A phenylalanine on the surface of a helix marks the middle of this site on hemerythrin from Gammaproteobacteria. A tryptophan and a tyrosine follow it along the same helix, while a neighboring helix offers glutamines and charged side chains. The binder is a helical miniprotein of 93 residues. Every structure here is a prediction, and every outcome is inferred from those structures rather than measured.

Target sequence: MPLITWSKDLSVGIESIDQQHKELISIINTLNDAMSLEDPRDIFRKSFTDLTQYTKKHFAYEEELFEKYGYQENIEHKRQHDELIVQLNELKDKFDHYQMDMTEQVMQFLKDWLTYHIQKSDKDYSQFLISCGAK

Starting binder: MDELIKLLKELLEEADELMEAVEKSDDSEAQKAAIKIYNKIWFLEFKIKMFDDKIGKAKYSPEELEEFEEKNEEWEKELDELEEELAELKAKV

Backbone model:
């Protein structure tokens, strides 16, 4: 069973955003799968890079939609995005500098880091953006 | 909740100071233990901050308030355990 299984609970009702959330989930699941490999370091490094780059792209996409349609909570949502990026960069730096091994605790952090934001913050914009015609 | 976050920030600073103190020692077990404790505190602070952000945004049902109390008790216990681990390591250094 993958670390994060897509479910209705993770959908925000906007296909473009749901597809990007699925891509983030896929990257995190790749990191988790690599934990069972004998020599996973290259996969970890690439997957962390992919996660960091895609997260920035995804958050920028959401923030563009917020600005385009005037989402009222855009400033607070962007604050959450900025904090999530800081947390991810801190984790990546710990890994790159050999101050953290990839463990079940790290993977639980990444799962909570992504799914909590989707379920509790991204869903807040769902009804508003859908009413504005976002796809 | 604010009180737990404050205690965790103080503990994180203490663990960081210990990491600096053992960095140049010959005791590689102490170095590894200090990094491990620091990382545990770092992860705990994240979990608590994430839940604190939830409190600021959502109305709470009775079920959610009960979940909050259970999580708070778990985190206080985990913090107490980390304080003991850090104190034991400091006594060896």
């Amino acid at each position: 069973m993958p670390l994060i299984t897509w479910s209705k609970d993770l959908s925000v009702g906007i296909e473009s955003i749901d597809q990007q959330h699925k891509e983030l989930i896929s990257i995190i699941n790749t990191l988790n799968d690599a934990m069972s490999l004998e020599d996973p370091r290259d996969i970890f490094r690439k997957s962390f890079t992919d996660l960091t780059q895609y997260t920035k792209k995804h958050f920028a996409y959401e923030e563009e939609l917020f600005e385009k349609y005037g989402y009222q909570e855009n400033i607070e949502h962007k604050r959450q995005h900025d904090e999530l990026i800081v947390q991810l960069n801190e984790l990546k730096d710990k890994f790159d500098h050999y101050q953290m091994d990839m463990t079940e605790q790290v993977m639980q952090f990444l799962k909570d880091w992504l799914t909590y934001h989707i379920q509790k913050s991204d869903k807040d914009y769902s009804q508003f953006l859908i009413s504005c015609g976002a796809k | 909740m604010d009180e737990l976050i404050k205690l965790l920030k103080e503990l994180l600073e203490e663990a960081d100071e210990l990491m600096e103190a053992v960095e140049k020692s010959d005791d590689s077990e102490a170095q590894k233990a200090a990094i491990k404790i620091y990382n545990k505190i770092w992860f705990l602070e994240f979990k608590i901050k994430m839940f604190d952000d939830k409190i600021g945004k959502a109305k709470y049902s009775p079920e959610e308030l009960e979940e909050f109390e259970e999580k708070n008790e778990e985190w206080e216990k985990e913090l107490d355990e980390l304080e003991e681990e850090l104190a034991e390591l400091k006594a060896k250094v």

That central residue is the target's Phe109, and the binder lays its second helix across it. Each round mutates the parent sequence, meaning the best design so far. Mutated residues always belong to the binder, and the residues they touch belong to the target.

Round 1 combines Y38M, F43K and M50L. Tyr38 grazes Lys94, Phe43 rests against Met100, Gln105, Val106 and Phe109, and Met50 meets Tyr116, also through a backbone hydrogen bond. The variant is expected to be a weaker binder. It has no reliable pose, so its contacts are unknown, though putting a charged lysine on a largely nonpolar patch is a plausible cost.

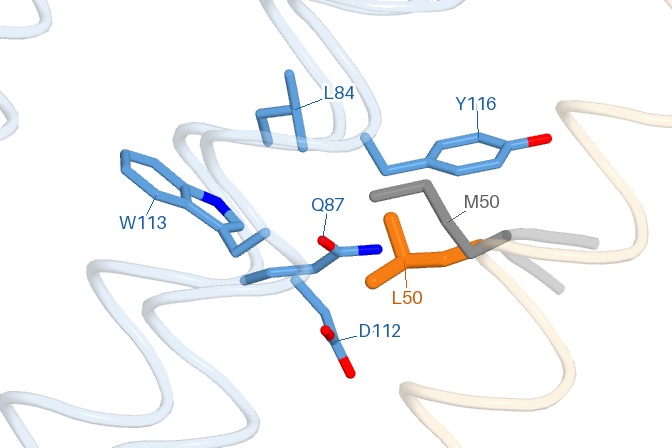
M50L, overlaid on the parent's pose, with the old side chain in gray, the new one in orange and target residues including Trp113 and Tyr116 in blue. Only one of the repeated predictions is pictured each time, with dashes for its possible hydrogen bonds; only those that persist from model to model count as bonds in the text.

Round 2 tries W42K, F43I and F46N. Trp42 hydrogen-bonds to Glu90 and touches Leu91, Lys94 and Phe109, Phe43 covers the Val106 patch, and Phe46 lies against Gln87, Phe109 and Trp113. These mutations are expected to reduce affinity sharply. The model cannot place the binder with confidence, perhaps because losing three rings at once removes too much nonpolar surface.

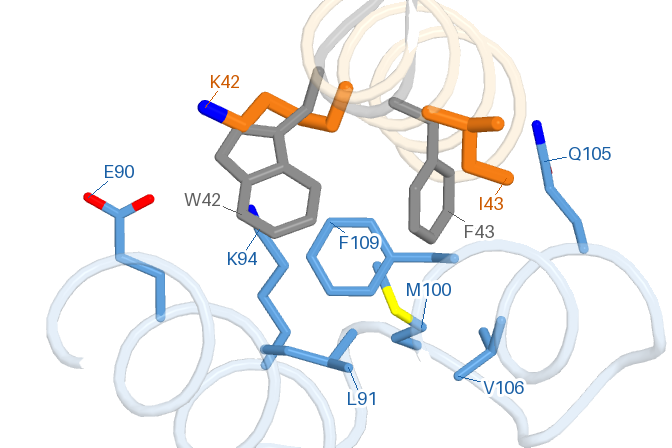
W42K and F43I, overlaid on the parent's pose, near target Glu90, Lys94, Val106 and Phe109.

Round 3 brings F46Q, M50L and G56S. Phe46 sits by Gln87, Phe109 and Trp113, Met50 leans on Tyr116, and Gly56, in a loop, has no lasting contact. The set is predicted to stabilize the complex and becomes the parent sequence. Gln46 hydrogen-bonds to Gln87 while still touching Phe109, Leu50 settles against Phe109, Asp112 and Trp113, and Ser56 stays free. Matching amide to amide and leucine to aromatic rings probably helps, although the contributions cannot be separated.

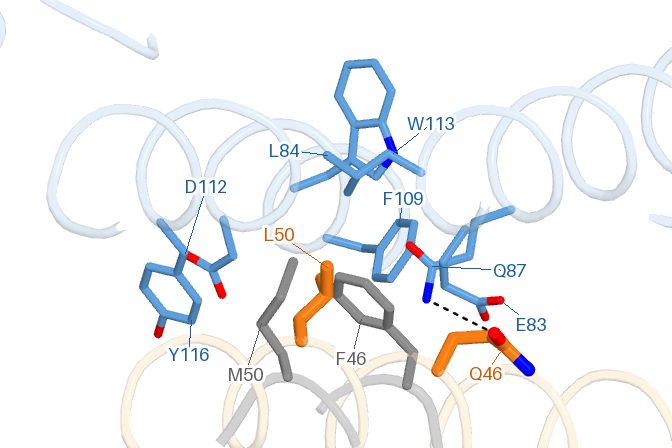
M50L and F46Q with target Gln87, Phe109, Asp112 and Trp113.

Round 4 makes one mutation, K54H, at the end of the second helix, where lysine rests on Tyr116. The variant is more likely to bind, by the model, and is carried forward. His54 keeps Tyr116, reaches Leu84 and hydrogen-bonds to His117, while the binder's Leu50 now touches Tyr116 too. A compact polar ring seems to suit this corner, and it may also ease repulsion from the target's Lys120.

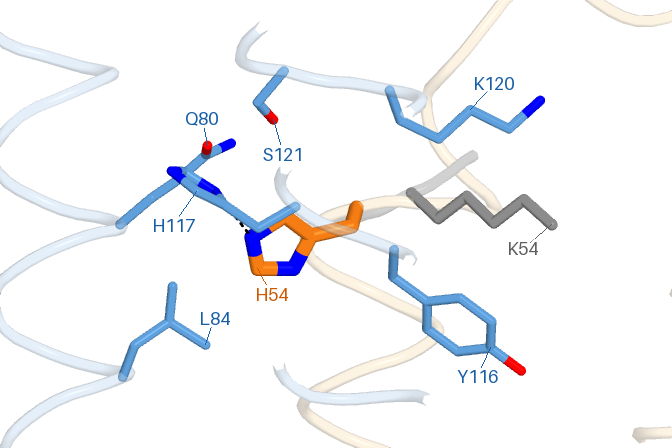
K54H among target Leu84, Tyr116, His117 and Lys120.

Round 5 tests L50I on the leucine spanning Phe109, Asp112, Trp113 and Tyr116. The swap is expected to reduce affinity. Ile50 keeps the aromatic partners but trades Asp112 for Gln87. The two side chains are the same size, so shape is the likely issue: isoleucine branches next to the backbone and fits a helix less comfortably.

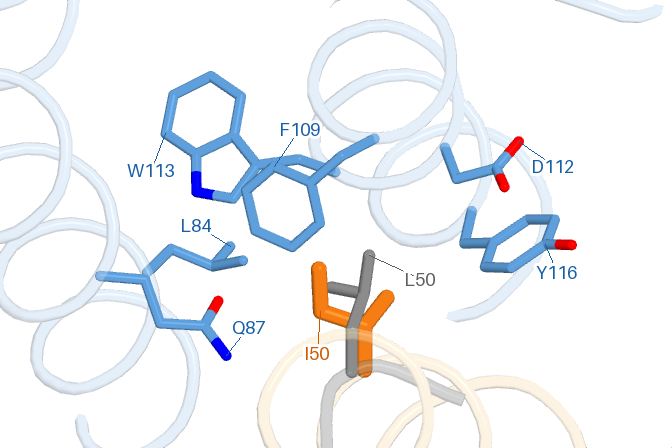
L50I with target Gln87, Phe109, Asp112, Trp113 and Tyr116.

In round 6, Y38F removes the hydroxyl from a tyrosine that only brushes Lys94. Predicted affinity is about the same, and the parent sequence stays. Phe38 makes the same glancing contact, suggesting that the hydroxyl does little in this setting.

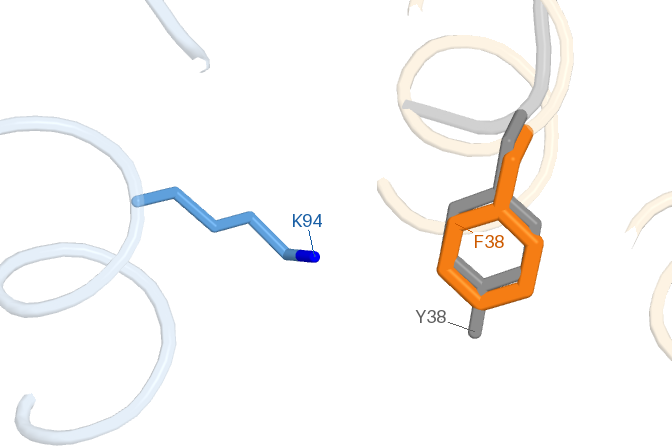
Y38F beside target Lys94.

Round 7 joins I35K, W42F and F43L. Ile35 touches Gln99, Trp42 bonds to Glu90 amid Leu91, Lys94 and Met100, and Phe43 covers Gln105, Val106 and Phe109. By the model, binding is about as likely as before, so none is kept. Lys35 gains a salt bridge to Asp101 and a hydrogen bond to the Tyr98 backbone, but Phe42 lets go of Glu90 and Leu91, and Leu43 of Phe109. Gains and losses may cancel.

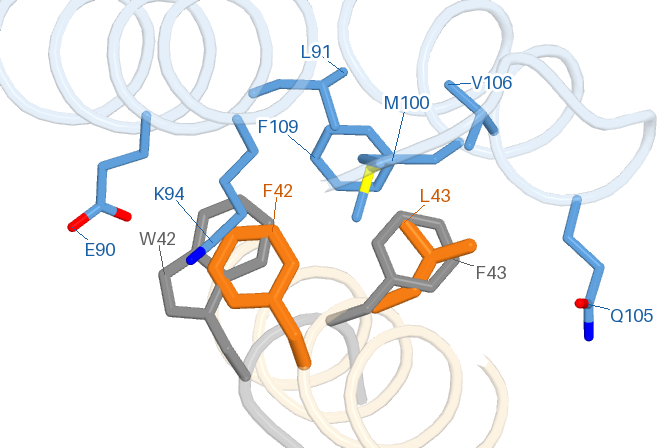
W42F and F43L facing target Glu90, Lys94, Met100 and Val106.

Round 8 pairs I35L, beside Gln99, with L50M, at the leucine stretching from Phe109 to Tyr116. The pair is predicted to destabilize the complex. Leu35 still meets Gln99, but both Met50 and the binder's His54 lose touch with Tyr116. Flexible methionine may hold this region less firmly, though it is not tested alone.

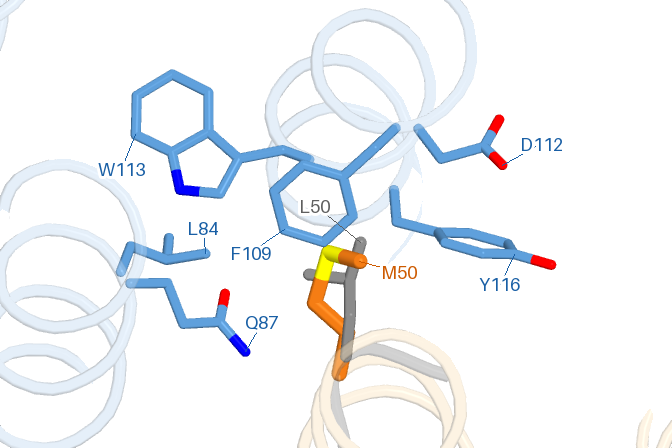
L50M against target Phe109, Asp112, Trp113 and Tyr116.

Round 9 introduces N39W and A58R. Asn39 touches Met100 and hydrogen-bonds to Lys94 and the Gln99 backbone, while Ala58, in the loop, has no steady partner. Expected affinity hardly moves, and the parent sequence stands. Trp39 lies against Leu91, Lys94, Met100 and Met102, and Arg58 reaches Lys120 and forms a salt bridge with Asp124. The new contacts may only repay the lost hydrogen bonds.

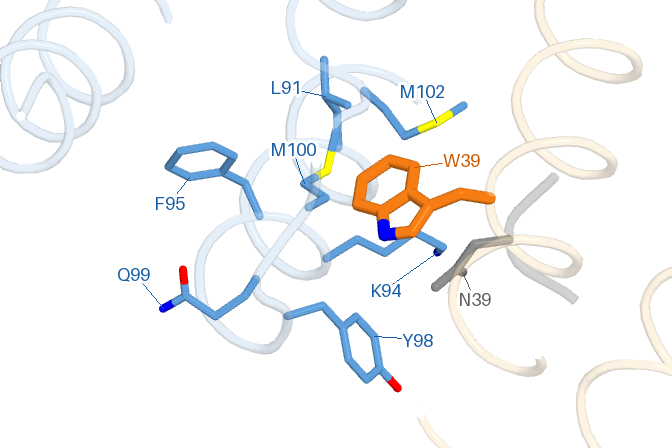
N39W surrounded by target Leu91, Lys94, Met100 and Met102.

Round 10 combines W42F and F43L with E84K. The two rings cover the Leu91 and Val106 patches, and the binder's Glu84, on its third helix, makes no regular contact. The complex is predicted to be about equally stable, so nothing carries forward. Phe42 touches Lys94 and Met100, Leu43 retains Gln105, Val106 and Phe109, and Lys84 remains unengaged. Smaller nonpolar residues appear adequate at 42 and 43.

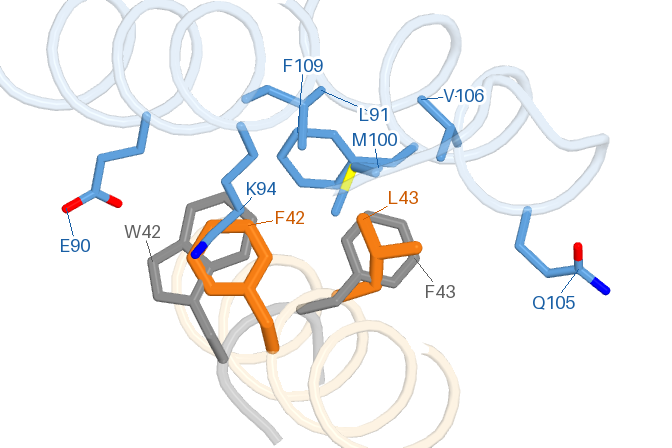
W42F and F43L with target Lys94, Met100, Gln105, Val106 and Phe109.

In round 11, Q46V replaces the glutamine that hydrogen-bonds to Gln87 and touches Phe109. The result is expected to be a weaker binder. Val46 reaches both residues but forms neither of the former hydrogen bonds, which suggests that polar pairing matters here as well as filling space.

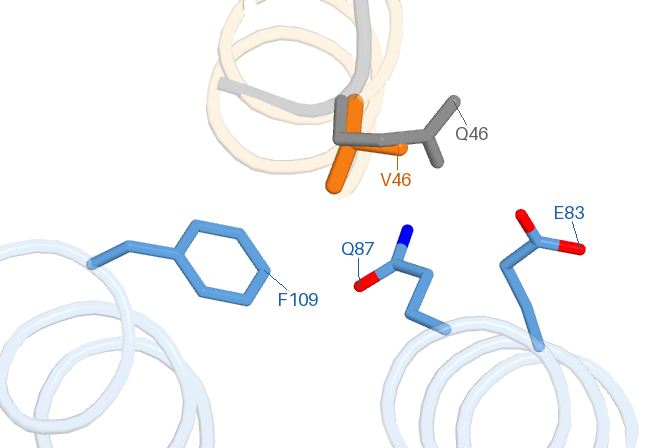
Q46V near target Glu83, Gln87 and Phe109.

Round 12 applies F43S and H54Y. Phe43 lies on Gln105, Val106 and Phe109, and His54 on Leu84, Tyr116 and His117. This variant is far less likely to bind, by the model. Tiny, polar Ser43 scarcely reaches its patch, and the binder's Asn39 loses its bonds to Lys94 and Gln99. Tyr54 keeps the His117 hydrogen bond while exchanging Leu84 for Lys120. The uncovered patch is the likelier cause, but tyrosine may contribute.

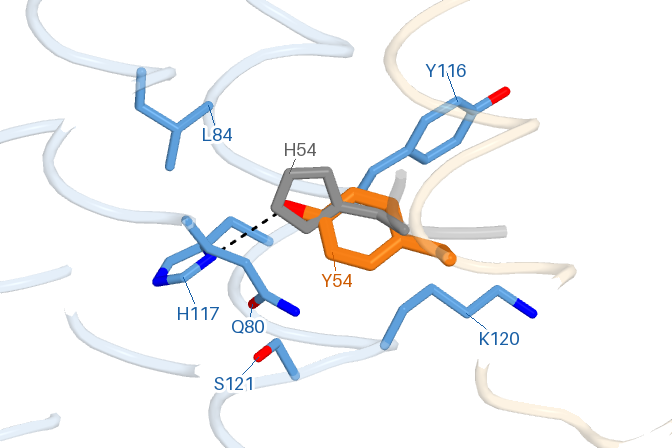
H54Y beside target Leu84, Tyr116, His117 and Lys120.

Round 13 makes I35M, K47A and L50M. Ile35 contacts Gln99, Lys47 leans on Phe109, and Leu50 spans the target's aromatic cluster. Together they are expected to reduce affinity. Met35 keeps Gln99, Ala47 hardly reaches Phe109, and Met50 again misses Tyr116. Thinner coverage of those rings is a reasonable explanation.

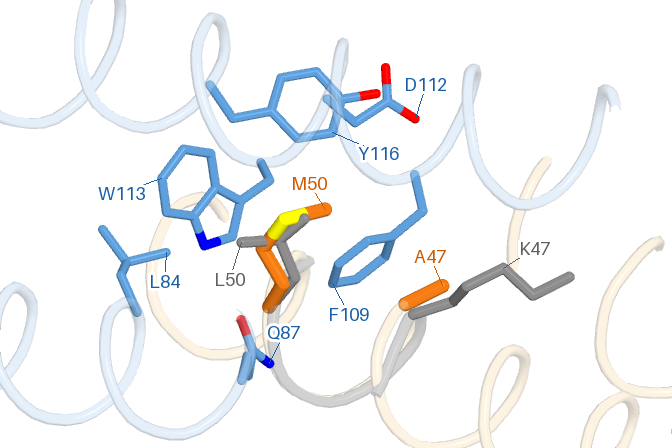
L50M and K47A with target Phe109, Trp113 and Tyr116.

Round 14 tries M19L, W42F and Y60L. Met19, on the first helix, and Tyr60, in the loop, have no consistent contacts, while Trp42 bonds to Glu90 beside Leu91, Lys94 and Met100. The model expects a comparable binder, and the parent sequence is retained. Leu19 finds Tyr98, and Phe42 rests against Glu90, Leu91 and Lys94. The tryptophan's hydrogen bond again looks dispensable.

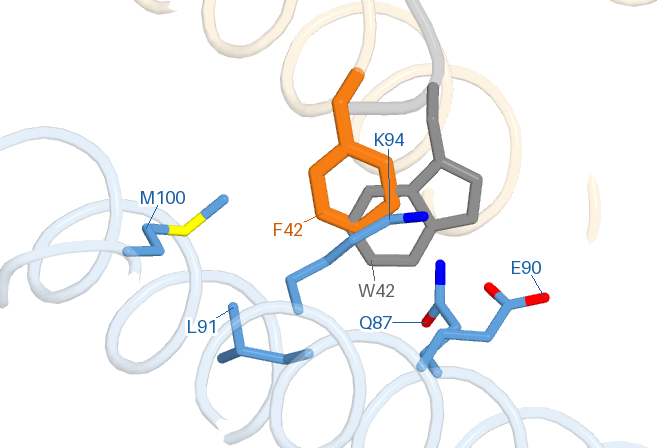
W42F next to target Glu90, Leu91 and Lys94.

Round 15 enlarges two rings with F43Y and F51W. Phe43 sits on Gln105, Val106 and Phe109, and Phe51 on Tyr116. The mutations are predicted to destabilize the complex. Tyr43 gains Leu91 and Met100 but leaves Phe109, as does the binder's Lys47, and Trp51 finds no new partner. Extra bulk or a hydroxyl in nonpolar surroundings may disturb the fit.

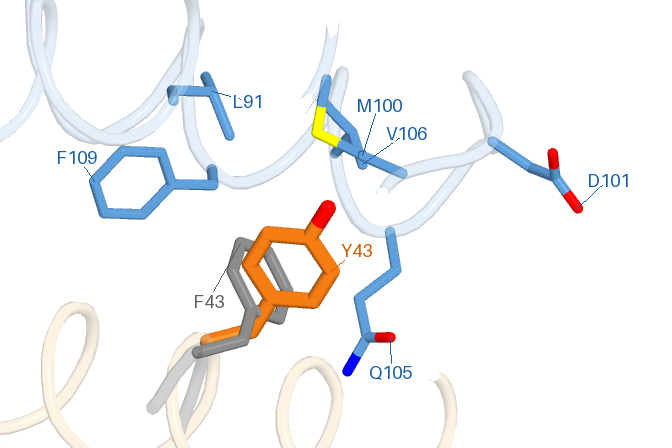
F43Y among target Leu91, Met100, Val106 and Phe109.

Round 16 pairs Y38A with L50K. Tyr38 skims Lys94, and Leu50 contacts Phe109, Asp112, Trp113 and Tyr116. Binding becomes less likely, by the model. Ala38 has no stable contact, and Lys50 holds only Tyr116, forming no salt bridge with Asp112. A charged side chain is probably a poor match for this aromatic surface.

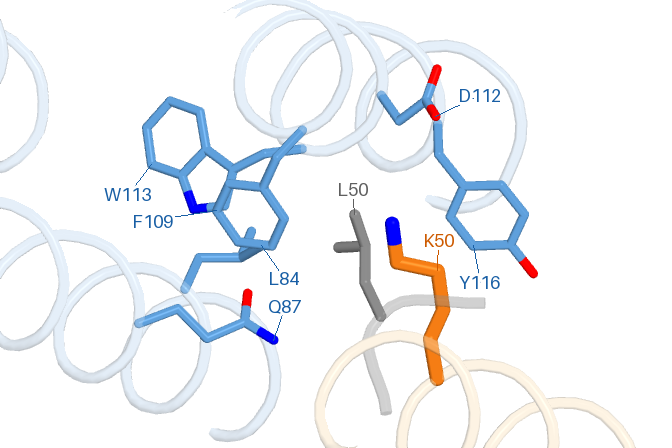
L50K near target Phe109, Asp112, Trp113 and Tyr116.

Round 17 groups W42F and F43L with D53N. The rings occupy the Leu91 and Val106 patches, and Asp53 forms a salt bridge with Arg79 but sits near the like-charged Glu76. The combination is expected to enhance affinity, and all three mutations enter the parent sequence. Phe42 touches Glu90, Leu91 and Lys94, and Leu43 touches Gln105 and Val106. Asn53 hydrogen-bonds to Arg79 and the Gln80 backbone and lies against Glu83. Since the other two mutations appeared in sets that made little difference, D53N is the likely contributor, keeping polar contacts without bringing negative charge to the target's glutamates.

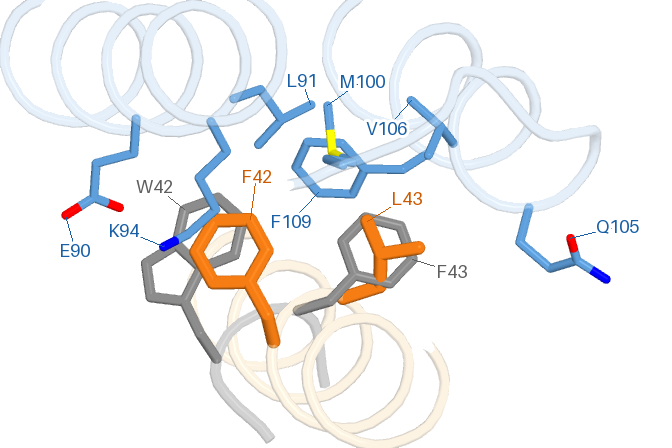
W42F and F43L against target Glu90, Leu91, Lys94, Gln105 and Val106.

Round 18 makes I35K and K49R, where Ile35 now only grazes Gln99 and Lys49 just reaches Gln87. The variant is expected to be a stronger binder and becomes the parent sequence. Lys35 touches Gln99, bonds to the Tyr98 backbone and forms a salt bridge with Asp101. Arg49 lies along Gln87 and pairs with Glu90. Complementary charges at the rim probably help, though I35K was also in the neutral set of round 7, and neither mutation is tested alone.

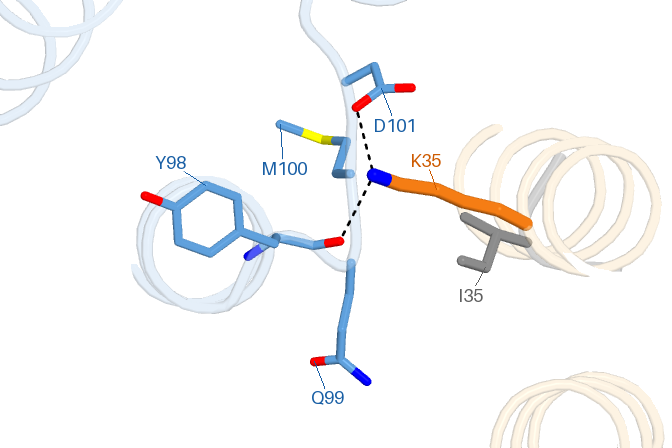
I35K with target Tyr98, Gln99, Met100 and Asp101.

Round 19 tests L43V, Q46F and N53D. Leu43 now covers Gln105, Val106 and Phe109, Gln46 bonds to Gln87 and Glu90, and Asn53 bonds to Arg79 and Gln80. The set is predicted to destabilize the complex. Val43 reaches only Gln105, Phe46 gives up the side-chain hydrogen bonds, and Asp53 regains the Arg79 salt bridge but loses Gln80. Any of these losses could be responsible.

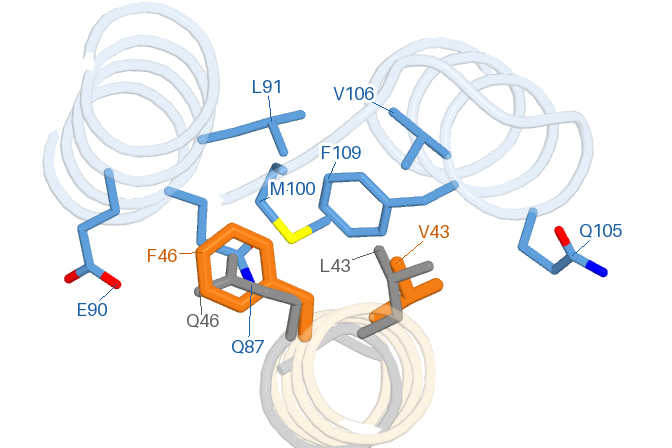
Q46F and L43V with target Gln87, Glu90, Gln105 and Phe109.

The best design overall comes from round 18 and carries I35K, W42F, F43L, F46Q, K49R, M50L, D53N, K54H and G56S. Its interface is modelled with confidence, and it is expected to be a far stronger binder than the starting design.

Final binder: MDELIKLLKELLEEADELMEAVEKSDDSEAQKAAKKIYNKIFLLEQKIRLFDNHISKAKYSPEELEEFEEKNEEWEKELDELEEELAELKAKV

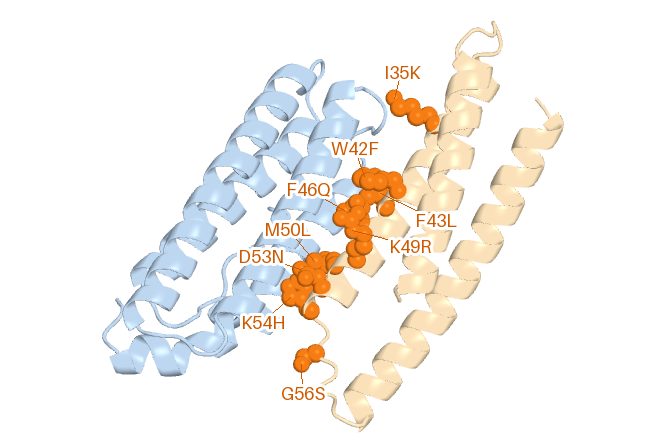
The whole final complex, with the target in pale blue, the binder in pale orange and side chains that differ from the start as orange spheres.

For this target, the predictions favor one binder helix with a nonpolar middle and well-matched polar residues around it. Position 50 does best with leucine across the target's Phe109, Trp113 and Tyr116. Position 42 accepts phenylalanine or tryptophan near target Leu91 and Lys94, and position 43 accepts leucine or phenylalanine over target Val106.

Around that core, the favored designs use glutamine at 46 to meet target Gln87, asparagine at 53 for Arg79 and Gln80, and histidine at 54 for Tyr116 and His117. Lysine at 35 and arginine at 49 answer the target's Asp101 and Glu90. The clearest things to avoid, each tested alone, are isoleucine at 50 and valine at 46. Combined mutations also argue against methionine or lysine at 50, against small, charged or hydroxyl-bearing residues at 43, and against removing the rings at 42, 43 and 46 all at once.